Interviewer: A phenylalanine sits on a helix at this site on bacterial archease, among mostly polar neighbors. What are the sequences of the target and the minibinder facing it?

Target: MIEILEHTGEAAFKVIAQTEEEIVKEACKGILAIYFGEEYLREFEEEKKKNEQKPVYQKKEEISADGVDFESALVNFLNEIIFRFDARKLVLKEVENIKITKSDETEIKATAIFEKFDPQKHKPKIYVKAATYGGLQLKKTPDGKLEIQIIVDI

Starting binder: SEEEREERIEKAKRAWKLIQRLKELAAKVKDPEKREKFLRIVYLYQAIIFYSGAAETAYHNMVVWFKHKGKKLGLEEEFEEIEREVEEQ

This is the structural model for those sequences.
């Protein structure tokens, strides 16, 4: 569920998943849902299930983001996705091959698949300016899943 | 309002000055791989400011990230000096 925090110019959503890799995927879907609405997210999932009548004009990019912990690496990862829409009109289609490396810092690497923005297909609802760092904490739920609230500047 | 506009301009100036000072600080990072990762974040937030206008968020994110990274790279004093300089503007 996406929550609009009108008096601060922010939006928030929660992601819950079994693994950190799934958290990355779900966070990206949350960003798409803010931009284009939950209906777009349903079409995104349906297109994945049908398989791949591959779009002729996909662009594949390797994205690497690092942070002092998983939460900060995730924020930087989401900002890489946001930047690519704002600057290059690339709309995320899929994130795959997610690798999370933890040493004295955390790095998230993934293959991101994009398509060109098409205003008749994508129909933006809310523009996301940036993902924010403040207050992020990955938590465990009582049933052992991972949960994090993502706050974005809109 | 005019007050909100002036506040946004000052926040953008502060964030852009931080970007420029961090590019200069990168020259002191000797390890090419560590310097590349350092600059990747600088350029990400430069792009966020330029294309989305989220200067306050970018500034906050950079301060958090670079305060920690400065400690790990032995550049804590240099970063603190940059932070003070940028805040005085």
């Amino acid at each position: 569920m996406i929550e609009i925090l009108e008096h601060t110019g922010e939006a928030a959503f929660k992601v819950i998943a079994q693994t950190e890799e799934e958290i990355v995927k779900e966070a990206c879907k949350g960003i798409l849902a803010i931009y284009f609405g939950e209906e777009y997210l349903r079409e995104f999932e349906e297109e994945k299930k049908k398989n791949e009548q591959k779009p002729v004009y996909q662009k594949k990019e390797e994205i690497s983001a690092d942070g002092v912990d998983f939460e900060s690496a995730l924020v930087n990862f989401l900002n890489e996705i946001i930047f690519r829409f704002d600057a290059r009109k690339l709309v995320l289609k899929e994130v795959e091959n997610i690798k999370i490396t933890k040493s004295d810092e955390t790095e998230i690497k993934a293959t991101a698949i994009f398509e060109k923005f098409d205003p008749q297909k994508h129909k933006p609802k809310i523009y996301v300016k940036a993902a924010t760092y403040g207050g992020l904490q990955l938590k465990k739920t009582p049933d052992g899943k991972l949960e994090i609230q993502i706050i974005v500047d809109i | 309002s005019e007050e909100e506009r002036e506040e946004r301009i000052e926040k953008a100036k502060r964030a852009w000055k931080l970007i420029q000072r961090l590019k200069e600080l990168a020259a002191k990072v000797k390890d090419p791989e560590k310097r590349e990762k350092f600059l990747r974040i600088v350029y990400l937030y430069q792009a966020i400011i330029f294309y989305s206008g989220a200067a306050e968020t970018a500034y906050h994110n950079m301060v958090v990230w670079f305060k920690h990274k400065g400690k790990k790279l032995g550049l804590e004093e240099e970063f603190e000096e940059i932070e003070r300089e940028v805040e005085e503007q």

Designer: That residue is the target's F83. The binder's second helix lies along the target helix carrying N76, N79, E80 and F83, while its third reaches K129 through Y133 and D66 through V68. All structures and binding outcomes here are computed, not measured.

Interviewer: What happens with A47→G and V64→I in the binder?

Designer: Predicted binding is improved. Glycine nearly gives up alanine's contact with target F83, which binder L44 now reaches, and isoleucine rests against target Y133 as valine did. Neither replacement can take the credit alone. Both carry forward, making this mutant the current lead.

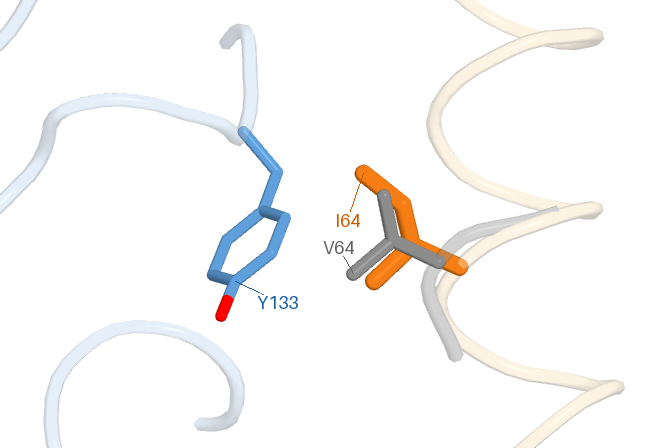
V64→I beside target Y133, with the old side chain gray, the new one orange and target residues blue. Dashes in these pictures mark polar contacts in a single prediction; the text goes by what most predictions agree on, which may be fewer bonds.

Interviewer: And N61→F, in the third helix?

Designer: It is predicted to destabilize the complex greatly. Asparagine hydrogen-bonds to the target backbone at A131 and Y133. Phenylalanine touches V75, N76 and Y133 but cannot make those bonds, which probably matter more than added nonpolar surface.

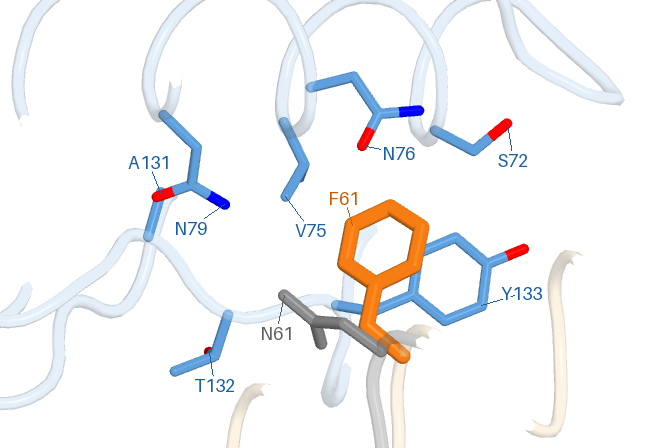
N61→F with target V75, N76, A131 and Y133.

Interviewer: How does R40→Y fare in the second helix?

Designer: It is predicted to bind worse. Arginine only grazes target S64 and E80, whereas tyrosine lies against E80 and hydrogen-bonds to it. The contacts don't explain the drop, though losing a positive charge near an acidic surface may contribute.

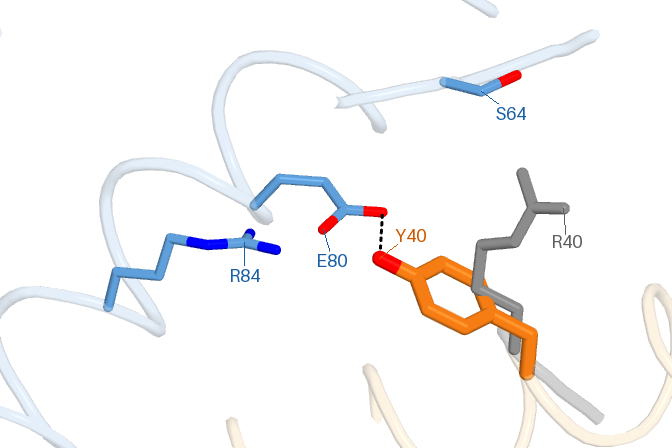
R40→Y with target S64, E80 and R84.

Interviewer: What about A54→R, in the loop between those helices?

Designer: That mutant is far less likely to bind, by the model. Alanine nestles against target K129; with arginine, the binder has no reliable placement. A long cation beside a lysine could bring both crowding and repulsion.

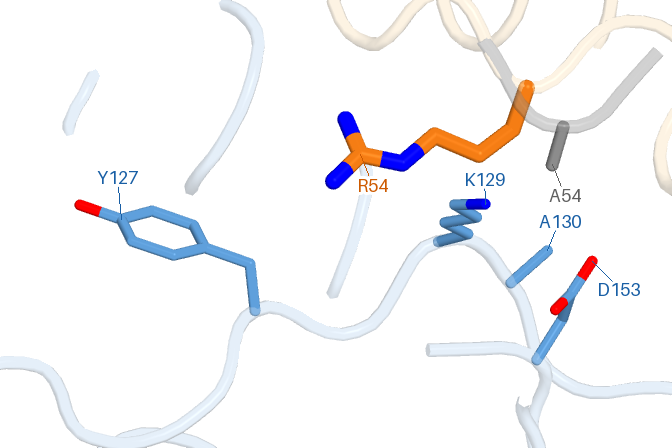
A54→R with target K129, A130 and D153.

Interviewer: What does L44→Q do?

Designer: Predicted binding is sharply reduced. In the current lead, this second-helix leucine spans target N79, E80 and F83. Glutamine keeps only E80, adding a hydrogen bond, and binder Y45, I48 and Y51 each lose a contact. A new salt bridge from binder K37 to target D66 does not compensate. Leucine's nonpolar shape seems to seat the whole helix.

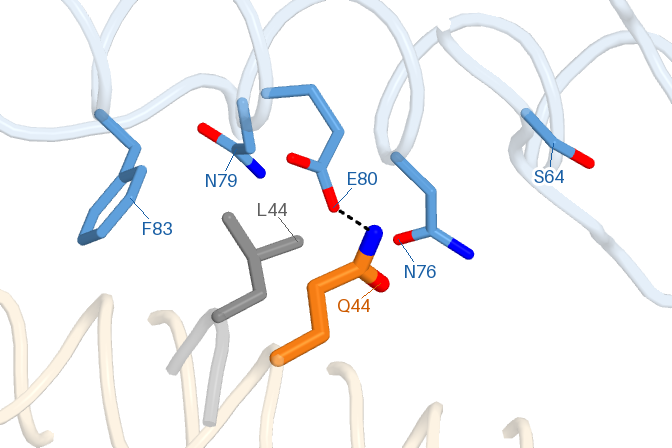
L44→Q with target N79, E80 and F83.

Interviewer: And L44→E together with Y51→F?

Designer: The pair is predicted to bind far worse, and the model cannot settle on an arrangement. Glutamate would put a negative charge beside target E80, while phenylalanine removes the hydroxyl from a ring lying on F83, D86 and A87. I suspect the glutamate, but the effects can't be separated.

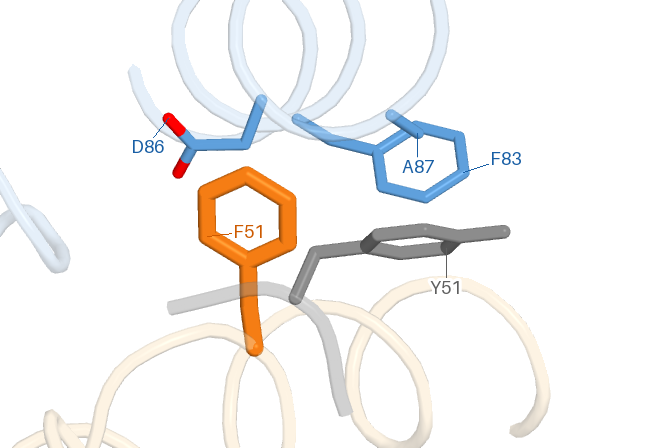
Y51→F, overlaid on the earlier design's pose, with target F83, D86 and A87.

Interviewer: How about T57→M, in the third helix?

Designer: The complex is predicted to be much less stable. Both side chains touch target A130 and T132, but only threonine hydrogen-bonds to D153. That small hydroxyl-bearing residue appears to suit the spot better than a long, greasy one.

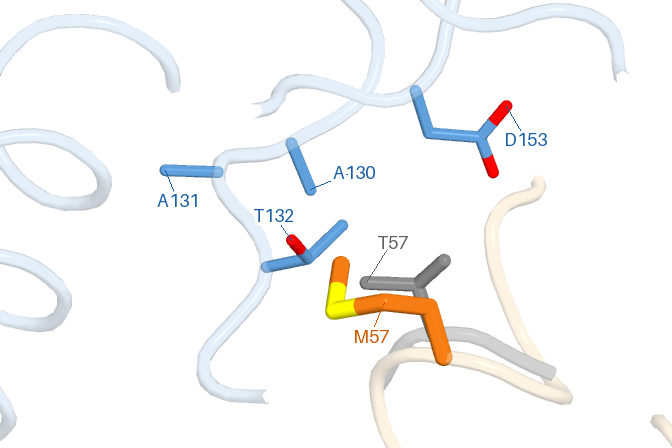
T57→M with target A130, T132 and D153.

Interviewer: What comes of Y45→N?

Designer: A large fall in predicted binding. From the second helix, tyrosine hydrogen-bonds to target N76 and N79. Asparagine is polar too, but presumably too short, as it holds no lasting contact. Binder I48 also slips off target F83.

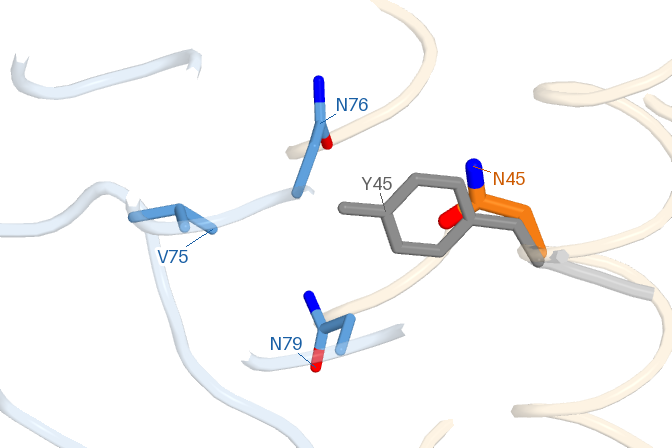
Y45→N with target V75, N76 and N79.

Interviewer: And Y45→F?

Designer: It too is predicted to bind far worse. Phenylalanine merely brushes target N76, both hydrogen bonds are gone, and binder I48 again leaves F83. Together, these mutants suggest that the position needs both the ring's reach and the hydroxyl at its tip.

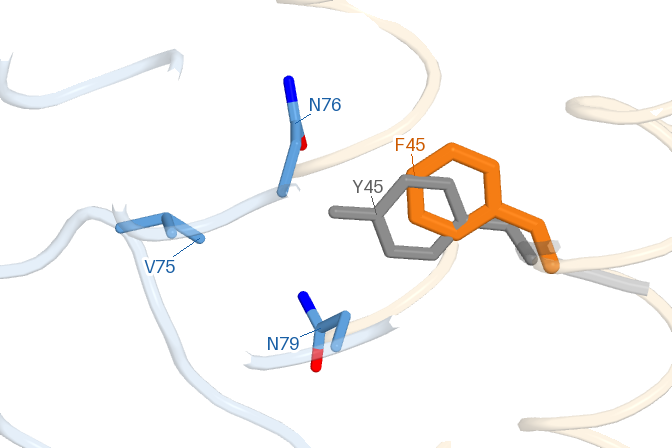
Y45→F with target V75, N76 and N79.

Interviewer: What does A54→T do in the loop?

Designer: Predicted binding is reduced. Threonine keeps the contact with target K129 and adds a hydrogen bond to D153, while binder S52 gains one to D86. But binder I48 loses target N79, and binder K72 loses a salt bridge to D104. As with arginine, extra bulk here may disturb the fit.

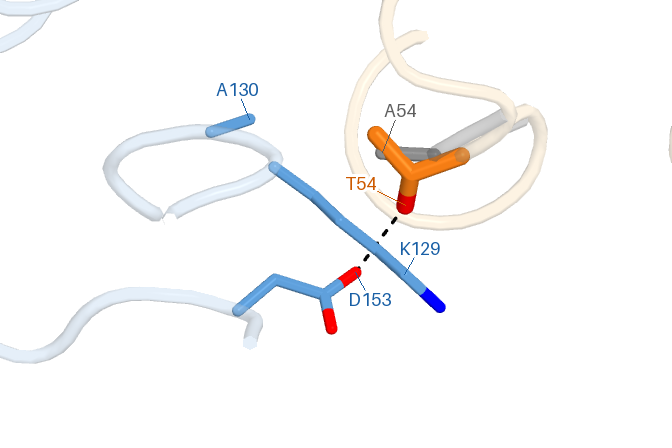
A54→T with target K129, A130 and D153.

Interviewer: How do R40→V and L44→K fare together?

Designer: By the model, the mutant is much less likely to bind, and its position on the target is uncertain. Valine removes a charge near target E80, and lysine puts one where leucine met N79, E80 and F83. Both positions have suffered from single replacements, so either could be responsible.

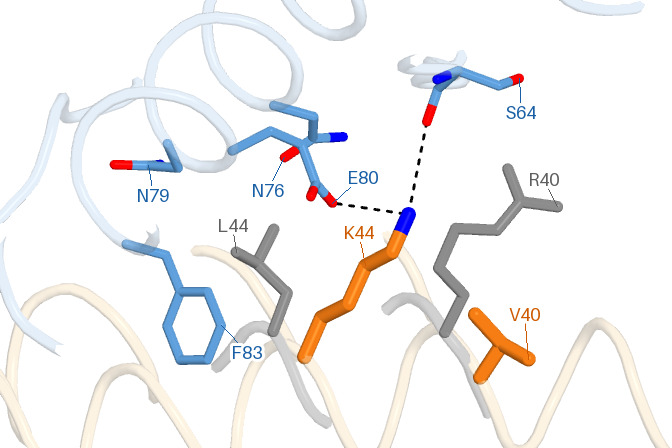
R40→V and L44→K with target S64, N79, E80 and F83.

Interviewer: And I48→V with W65→K?

Designer: They are predicted to destabilize the complex severely. Isoleucine covers target N79 and F83, while the shorter valine only skims K129 and A130. In the third helix, tryptophan lies over target D66 and G67; lysine instead forms a salt bridge and a backbone hydrogen bond with D66. Lost packing may outweigh those bonds, though neither replacement is isolated.

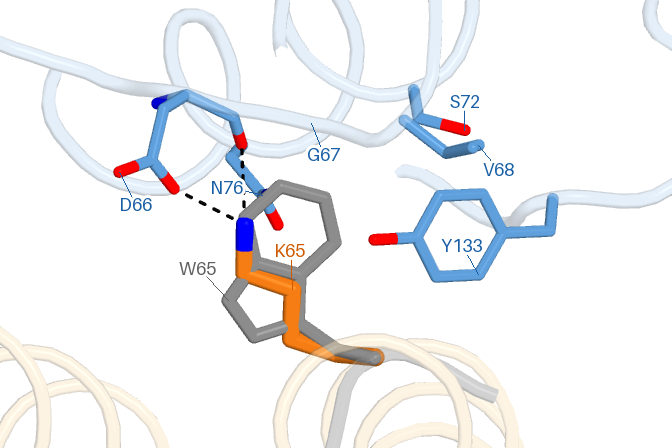
W65→K with target D66, G67 and V68.

Interviewer: What about L44→H with Y45→T?

Designer: Predicted binding drops steeply, leaving no trustworthy model of the complex. Histidine puts a polar ring in leucine's place by target F83, and threonine probably cannot reach N76 and N79 as tyrosine does. Either might be enough.

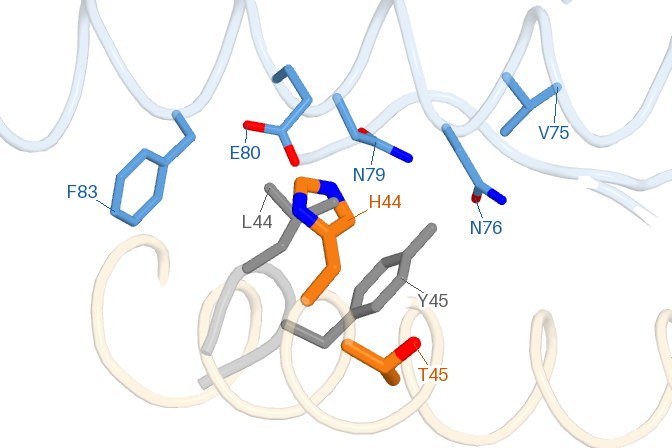
L44→H and Y45→T with target N76, N79, E80 and F83.

Interviewer: How does W65→Y turn out?

Designer: It is predicted to stabilize the complex. Tyrosine gives up tryptophan's contact with target G67, but stays against D66 and hydrogen-bonds to it. Elsewhere, binder R40 gains a salt bridge to target E107, and binder L44 reaches N76. Combining a ring with a hydroxyl plausibly suits this aspartate. The mutant becomes the current lead.

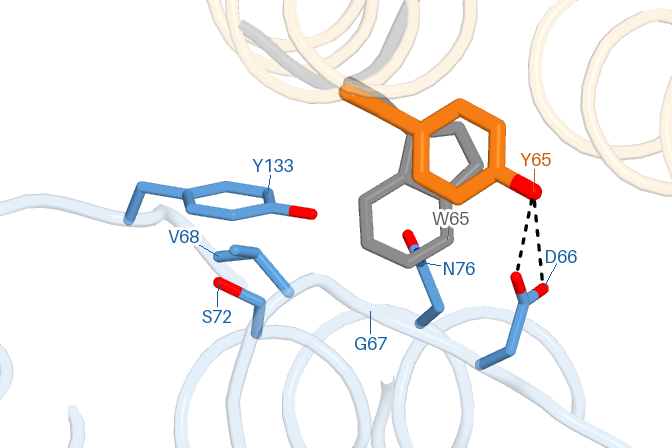
W65→Y with target D66, G67 and V68.

Interviewer: And I64→Q with Y65→W?

Designer: The mutant is predicted to bind worse than the current lead. Glutamine still touches target Y133. Tryptophan regains G67 but loses the hydrogen bond to D66, and binder K69's salt bridge to D66 goes too. Undoing the tyrosine could explain the decline, so glutamine's own effect is unclear.

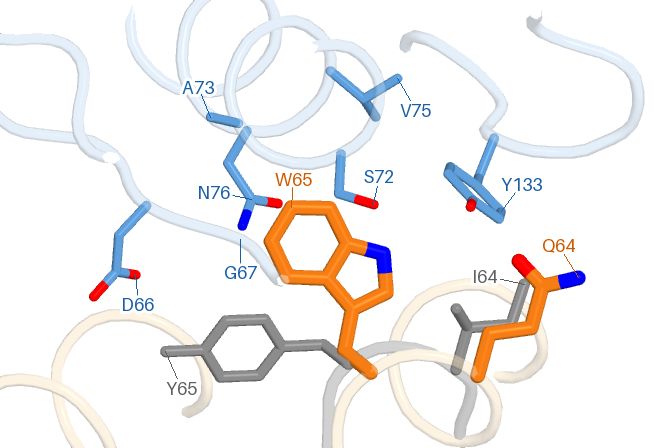
I64→Q and Y65→W with target D66, G67 and Y133.

Interviewer: What happens with L44→Y?

Designer: Predicted binding is greatly reduced. Leucine now fits against target N76, N79 and E80, whereas tyrosine leaves the model unsure where the binder sits. The ring may be too bulky. With the glutamine result, that suggests both size and nonpolar character count.

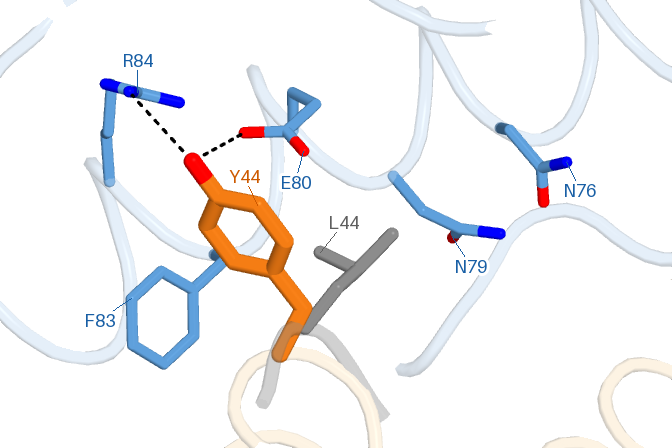
L44→Y with target N76, N79, E80 and F83.

Interviewer: Which design is best overall?

Designer: The one carrying A47→G, V64→I and W65→Y. It is predicted to bind far better than the starting binder, and its interface is modelled with confidence.

Best design: SEEEREERIEKAKRAWKLIQRLKELAAKVKDPEKREKFLRIVYLYQGIIFYSGAAETAYHNMVIYFKHKGKKLGLEEEFEEIEREVEEQ

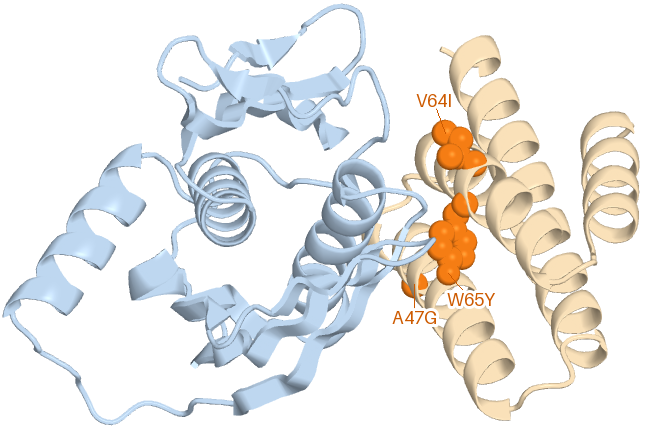
The whole final complex, with the target pale blue, the binder pale orange and side chains that differ from the start as orange spheres.

Interviewer: So what does this target want from a binder?

Designer: Along the target helix, the predictions favor leucine at binder position 44 and tyrosine at 45, whose hydroxyl reaches target N76 and N79. Binder I48 and Y51 cover F83, though neither is changed alone. Farther along, they favor a small alanine at 54 against target K129, threonine at 57 bonding to D153, and asparagine at 61 bonding to the backbone at A131. Tyrosine at 65 suits target D66, and arginine at 40 pairs with the acidic D66 and E107.

They disfavor polar or bulky side chains at 44, larger ones at 54, and nonpolar substitutes for the hydrogen-bonding residues at 45, 57 and 61. A new hydrogen bond rarely improves predicted binding here if the surrounding fit suffers.